# Reshaping a minibinder against a RimJ/RimL family acetyltransferase

A lone tryptophan, set in a helix beside an arginine, distinguishes this site on a RimJ/RimL family protein N-acetyltransferase from Rhodobacterales. The rest of the site consists of strands and loops that mix charged, aromatic and aliphatic side chains.

Target sequence: MLDLTYHEPSADDLPEMTALASNWTIVRQLGGWKWPMDPEQVAKYCKPFEAKGFLWTIKDAGEWAGRIGVTGTTLGYTLPPAVHGRGIATQAVYDATAHFFATTDHAALDATTWIDNPGSHRVLLKSGFTHWYTGYEQAQARRHPILCRHYRLTRTQWDALRASAK

Starting minibinder, 80 residues: SLTDEEFLKMDFDEQLKLQREAPKKAQETFGMSAEELYELLQKIAESNDDITDYFVFESDGNVIIVFVRSNGEKIAIVLK

Backbone model:
């Protein structure tokens, strides 16, 4: 049973964020993270978000469960492997999407996933995103390009989803 | 022919040219889309805990599949 809460990033996140950034299985699926891990980059994610958008620490029943945010109009999230498969990502994406459309006038929310990340693909589809296009993108940690699925959820689609959820 | 080490030293645009050709060759030879190719490689990697990454590129008309082991060693396979 999920009991998710969302919190402003802080130094308290540093141990868990360091663990994520030190996990190759996680980092290889991300476009902008360095490998080997860079402590200064990790520390940046452990303080209040300074760009346009928002960044949240996810907790489930008080336990650290990952991060989620929107930079501009692009959604991103990362969960530790131990909490995968519990529906946390899907619920967090729904909650972040609700916040994004409630607090902005943007017409659409975007998200991307590497071609070889079927878990994120399933989460985005379950969250109402539709595949937009597929193209190669740079993957800093992997040192070679990788195919990337681009997803989009429009405000119209979101309004329909929200009505169906009651 | 191009080695995996030489491929990894190329800049992004050079790598991209060779990577775009590998799925095209796989499509021509086996009827496999780029998405199907990468899904297969991911399943192989998930079933072998010693494989930590993989990539593909085209060299001399062949698809070269490279699996990266946890110790950093690479296994190159020519897919005909």
């Amino acid at each position: 049973m999920l009991d998710l809460t969302y919190h402003e990033p802080s130094a308290d996140d540093l141990p868990e964020m360091t663990a994520l950034a030190s996990n190759w299985t996680i980092v290889r699926q991300l476009g902008g993270w360095k490998w080997p891990m860079d402590p200064e980059q990790v520390a940046k994610y452990c303080k209040p978000f300074e760009a346009k958008g928002f960044l949240w620490t996810i907790k489930d029943a008080g336990e650290w469960a990952g991060r989620i945010g929107v930079t501009g109009t692009t959604l991103g999230y990362t969960l530790p492997p131990a909490v995968h498969g519990r529906g946390i990502a899907t619920q967090a994406v729904y909650d972040a999407t609700a916040h994004f459309f409630a607090t902005t006038d943007h017409a659409a929310l975007d998200a991307t996933t590497w071609i070889d990340n079927p878990g994120s693909h399933r989460v985005l589809l379950k969250s109402g995103f539709t595949h937009w296009y597929t193209g190669y993108e740079q993957a800093q940690a992997r040192r070679h390009p990788i195919l990337c699925r681009h997803y989009r959820l429009t405000r119209t689609q979101w309004d329909a989803l929200r009505a169906s959820a009651k | 022919s191009l080695t995996d080490e030489e491929f990894l030293k190329m800049d992004f645009d050079e790598q991209l040219k060779l990577q775009r050709e590998a799925p095209k060759k796989a499509q021509e030879t086996f009827g496999m889309s780029a998405e199907e190719l990468y899904e297969l490689l991911q399943k192989i990697a998930e079933s072998n805990d010693d494989i930590t990454d993989y990539f593909v590129f085209e060299s001399d008309g062949n698809v070269i599949i490279v699996f990266v082991r946890s110790n950093g060693e690479k296994i190159a396979i020519v897919l005909k």

All structures and binding outcomes here are computed predictions, not measurements. W24, R28, Q29 and every residue numbered above 100 belong to the target; the others belong to the binder.

1. The first candidate is E35P, in helix 3, where the glutamate rests against target I115 and forms a salt bridge with R149. When E35P is introduced into the starting design, predicted binding is weakened. No reliable pose emerges. Proline removes the charge and tends to distort a helix, and either could be responsible.

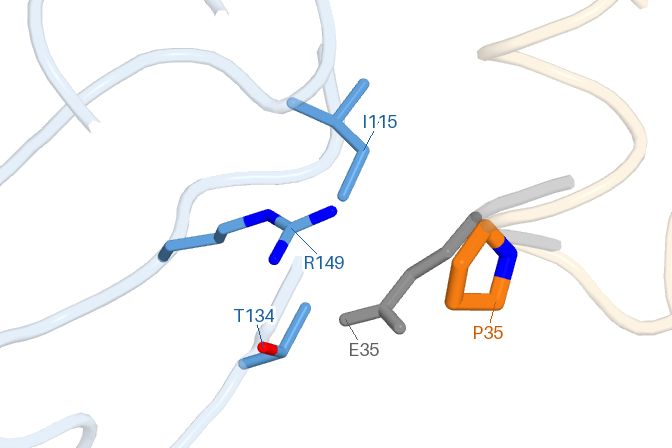
E35P near target I115, T134 and R149, with the old side chain gray, the new one orange and target residues blue. Only one of the repeated predictions is pictured each time, with dashes for its possible hydrogen bonds; the text follows the consensus of the predictions, so the two can differ.

2. F55V changes a strand 1 phenylalanine that lies against target H144. In this variant, the modelled bond with the target is far stronger, and it becomes the running best. Valine still touches H144, which now also meets binder F7 and L8 and hydrogen-bonds with Q19, although the E35 salt bridge and some packing by F12 and Y38 are lost. The smaller side chain may let helices 1 and 2 close around the histidine.

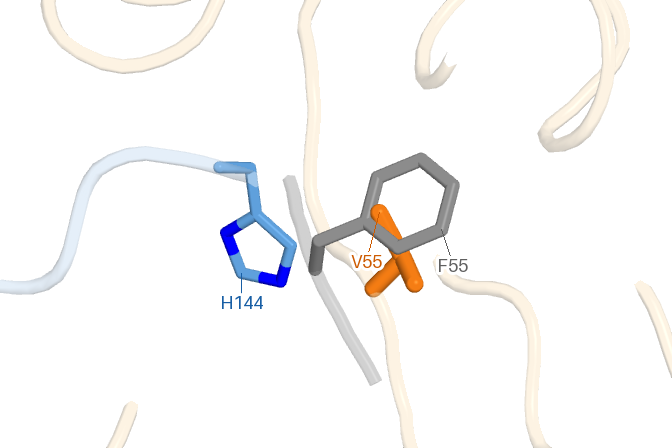
F55V beside target H144.

3. In L8R+Q19W+A34L, the helix 1 leucine starts against target R143 and H144, and A34 grazes L147. Q19, in helix 2, contacts P145 and hydrogen-bonds to H144 and, through backbone, to Y136. Following these substitutions, the predicted complex is far less stable. R8 bonds to the R142 backbone and still touches R143, W19 lies against Y136, P145 and I146, and L34 brushes Y136. Positions 8 and 19 both let go of H144, as do F7 and Q15, which plausibly outweighs the new packing.

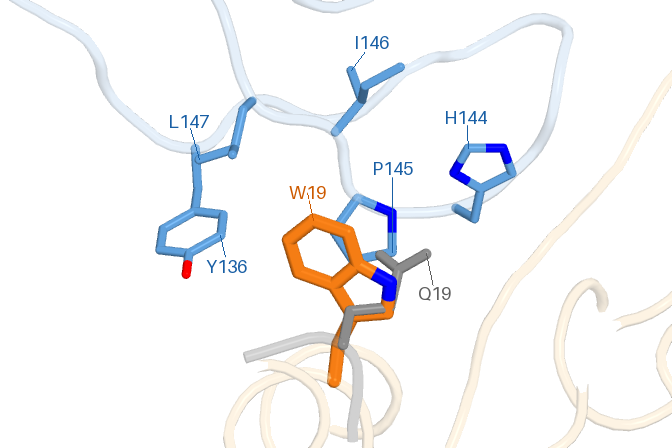
Q19W among target Y136, H144, P145, I146 and L147.

4. F7K+L8A+E35N alters two helix 1 residues that touch target H144, with L8 also reaching R143, and the glutamate beside I115. Per the model, binding moves sharply downward from the running best. The binder cannot be placed with confidence. Stripping hydrophobic cover from H144 is a reasonable suspect, though E35N may contribute.

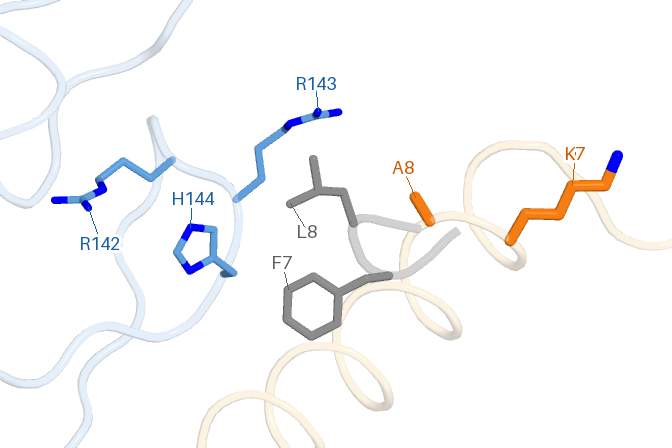
L8A and F7K, laid onto the earlier design's pose, with target R142, R143 and H144.

5. F7Y+R20K+E46R changes the ring against target H144, a helix 2 arginine lying on Y136, and a helix 3 glutamate that just reaches P118. When these enter the running best, predicted binding is greatly weakened. There is no trustworthy pose to explain why. Two substitutions look conservative and the third reverses a charge, but their effects cannot be separated.

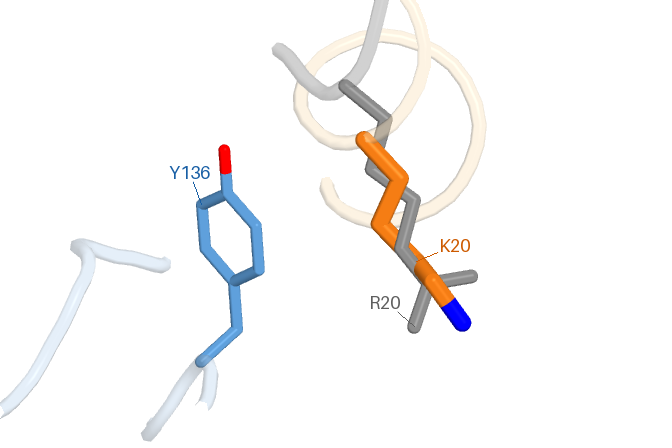
R20K beside target Y136.

6. Q19N+T52S+D53F shortens the glutamine bonded to target H144 and alters strand 1, where T52 makes a backbone hydrogen bond to W24, and D53 touches W24 and pairs with R28. In this variant, the computed association is far weaker than in the running best, and the pose is uncertain. Phenylalanine cannot replace a salt bridge, and asparagine may fall short of glutamine's partners, so there are at least two plausible causes.

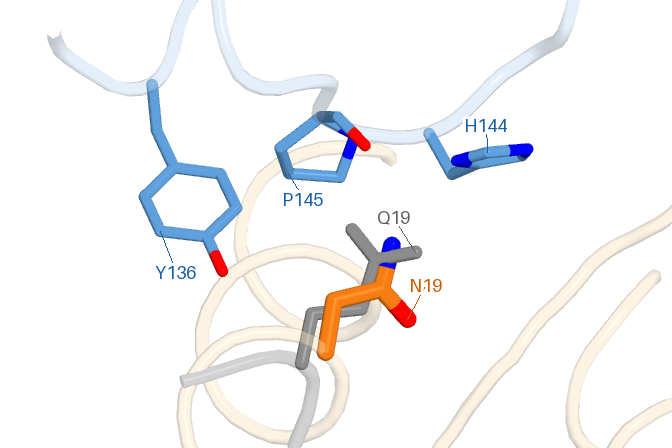
Q19N, laid onto the earlier design's pose, with target Y136, H144 and P145.

7. T52I+V55F replaces the threonine whose backbone bonds to target W24 and the valine against H144. Following this pair, the modelled complex is far less stable. I52 lies on W24 and makes backbone bonds to W24 and R28. F55 touches H144, but F7, L8 and Q15 lose that histidine. Since V55F undoes candidate 2, the returning ring is the likelier cause in this setting.

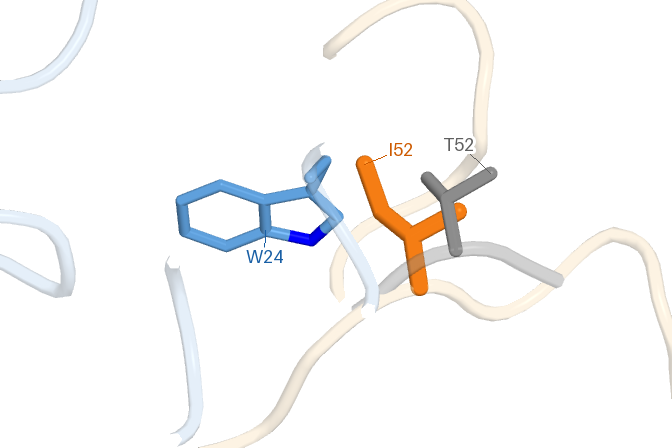
T52I beside target W24.

8. F12Y+Q42I changes a helix 2 ring resting on target Q138 and P145, and a helix 3 glutamine that hydrogen-bonds to R28 and touches D116. Per the model, binding falls steeply, leaving the F55V design as the running best. No dependable pose is available. Isoleucine cannot make glutamine's side-chain bond, but that is only a possible explanation.

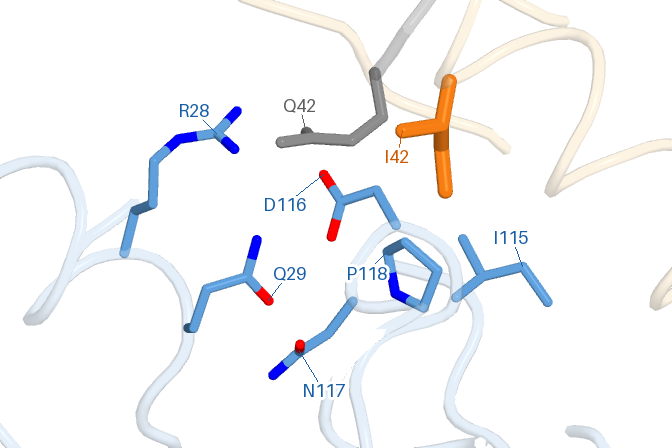
Q42I among target R28, Q29, I115, D116, N117 and P118.

9. F12Y+Q19T+T52I involves the ring on target Q138 and P145, the glutamine bonded to Y136 and H144, and the threonine bonded to W24. When these are introduced, predicted binding is improved, and all three are carried forward. Y12 keeps the same partners, while T19 gives up the hydrogen bonds and simply leans on Y136. I52 retains the backbone bond and adds packing against W24. An aliphatic side chain suits an indole ring, though this candidate cannot assign the gain to any one substitution.

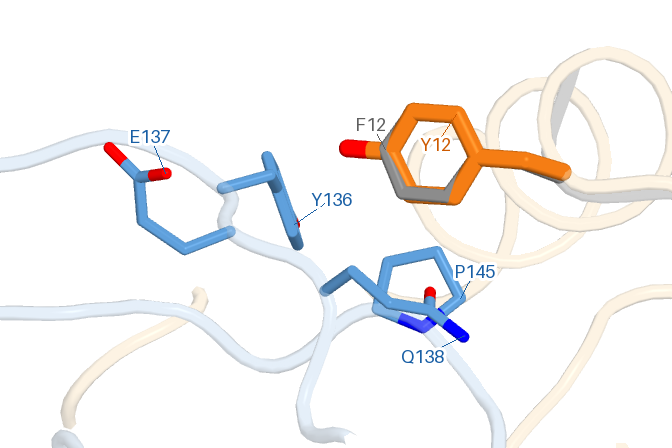
F12Y with target Y136, E137, Q138 and P145.

10. Y12F removes only the hydroxyl from the ring against target Q138 and P145. In this variant, the bond with the target is predicted to be weaker than in the running best. F12 keeps both partners and adds E137. Strand 1 gains hydrogen bonds to R28 and H144, while F7 and L8 lose their packing. Tyrosine is therefore favored here, perhaps through how the binder sits, since no direct hydroxyl contact explains the preference.

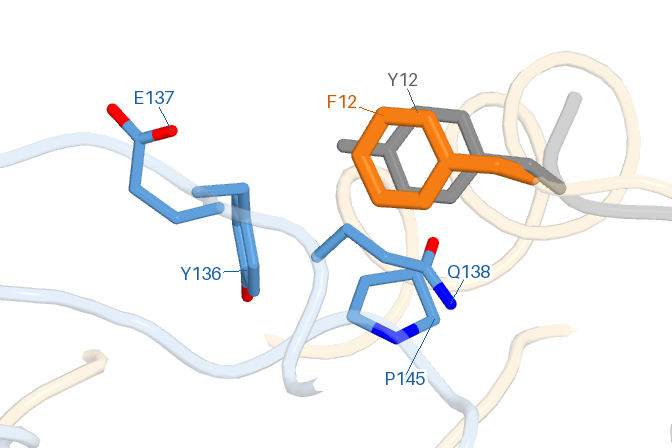
Y12F with target Y136, E137, Q138 and P145.

11. F7M exchanges the helix 1 ring against target H144 for a flexible side chain. Following F7M, the computed complex is far less stable. Methionine finds no lasting contact with the target, and gains at Y12, I52 and D53 do not compensate. Phenylalanine's rigid, nonpolar ring may suit the histidine or brace the binder itself. That would fit the lysine and tyrosine candidates too, although they carry other substitutions.

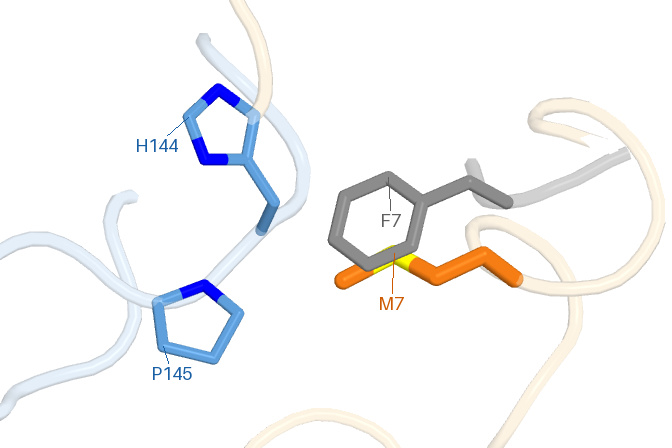
F7M near target H144 and P145.

12. Q42I+V55F replaces the glutamine that bonds to target R28 and touches D116, and a valine that by now only skims H144. Per the model, binding moves upward, and both substitutions join the running best. I42 fits against I115 and D116, and F55 against H144. Y12 adds E137 and a hydrogen bond to the Q138 backbone, and Y38 reaches Y136, while F7 and L8 lose contacts. Each substitution has appeared in a much poorer candidate, so context matters. Perhaps hydrophobic contact with I115 favors a seating in which the larger ring fits.

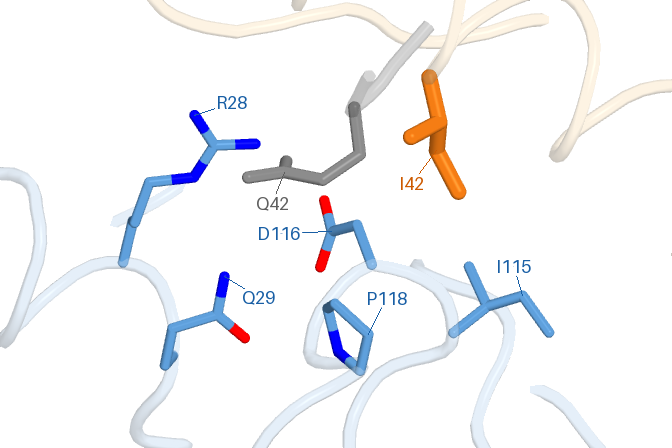
Q42I among target R28, Q29, I115, D116 and P118.

13. T19Q+I52T restores two starting residues. T19 sits on target Y136 and P145, and I52 lies on W24 with backbone bonds to W24 and R28. When the pair is introduced, expected binding is greatly weakened, and no convincing pose remains. At least one of the replaced residues matters here, possibly for its compact packing against a target aromatic ring.

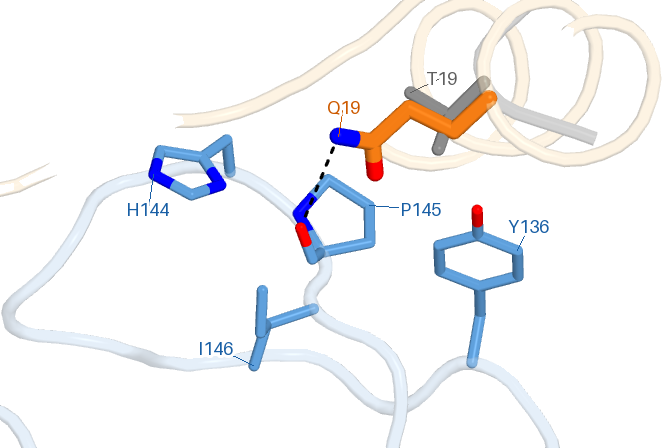
T19Q with target Y136, H144, P145 and I146.

14. L40A+E46D shortens two helix 3 residues, neither in steady contact with the target. In this variant, modelled binding is about as strong as in the running best, which is retained. The new side chains also make no lasting contact, which probably explains the tolerance.

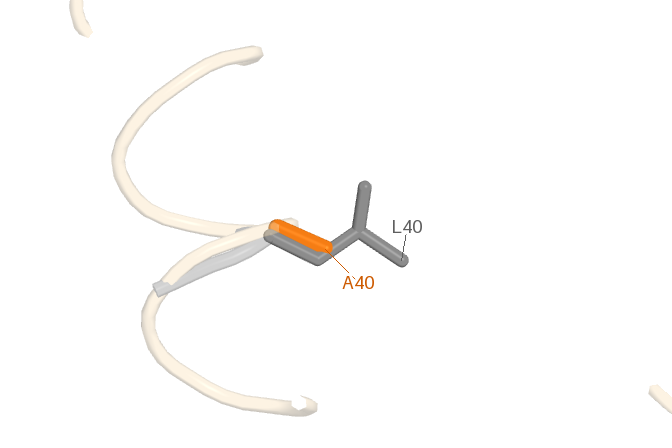
L40A, with no target residue close enough to be drawn.

15. I52V+D53H trims the isoleucine on target W24 and replaces an aspartate that now touches W24, forms a salt bridge with R142 and hydrogen-bonds to H144. Following these substitutions, the predicted complex is far less stable, and its geometry is unresolved. Losing a negative charge among target arginines is a likely cost, though reduced cover of W24 may add to it.

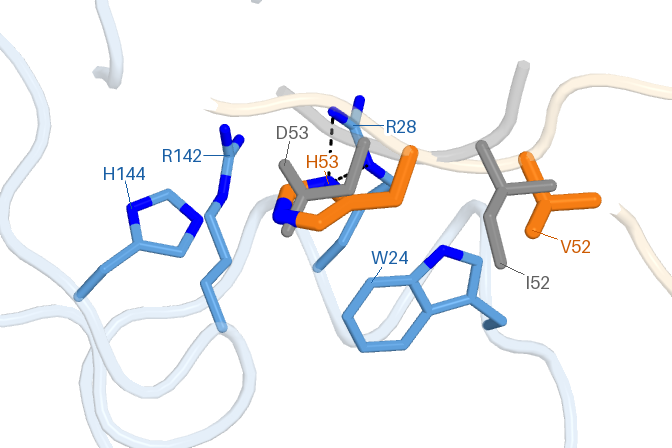
D53H and I52V with target W24, R28, R142 and H144.

16. P23A+D49P removes a helix 2 proline that grazes target Y136 and puts a proline at a loop position with no steady target contact. Per the model, binding rises, and both are kept. A23 still only grazes Y136 and P49 makes no lasting contact, so the interface does not explain the gain. Alanine may regularize the helix and proline may stiffen the loop, but neither is tested alone.

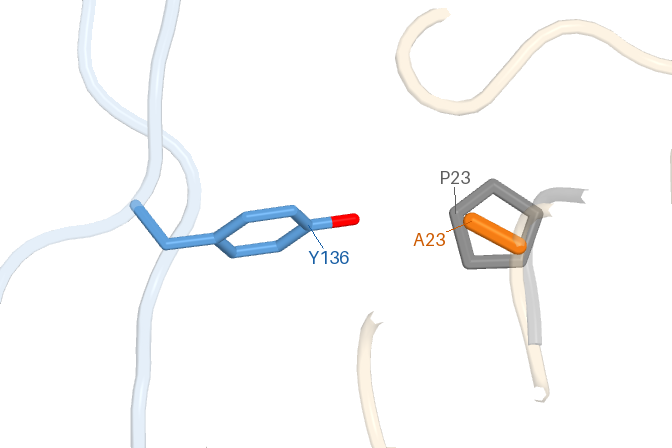
P23A near target Y136.

The overall best is candidate 16, which has a confidently modelled interface and is predicted to bind far better than the starting design. It carries F12Y+Q19T+P23A+Q42I+D49P+T52I, with position 55 back at phenylalanine.

Final sequence: SLTDEEFLKMDYDEQLKLTREAAKKAQETFGMSAEELYELLIKIAESNPDIIDYFVFESDGNVIIVFVRSNGEKIAIVLK

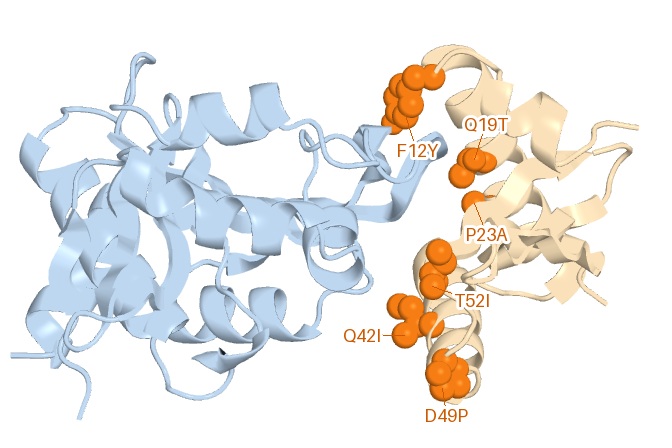
The whole final complex, with the target pale blue, the binder pale orange and side chains that differ from the start as orange spheres.

The predictions favor a binder that engages this target through two helices and a strand. Helix 2 covers the target's strands, with tyrosine preferred at 12 against E137, Q138 and P145. Q15 bonds to the R143 backbone, while L16, a compact threonine at 19 and R20 gather around Y136. Helix 3 supplies an aromatic Y38 for the patch of I115, Y136, I146 and L147, an aliphatic I42 beside I115, and an acidic E35 opposite R149.

On strand 1, the favored combination is isoleucine at 52 against target W24, aspartate at 53 for R142 and H144, and Y54 hydrogen-bonding to D116. Position 55 takes a hydrophobic side chain against H144, with its size depending on context: valine in the starting background, phenylalanine alongside Y12, T19, I42 and I52. Alanine at 23 and proline at 49 are favored as a pair.

The predictions argue against proline at 35 and against replacing F7 where it meets target H144. They also disfavor losing the acid at 53 or putting tryptophan at 19, though that evidence comes only from combined substitutions.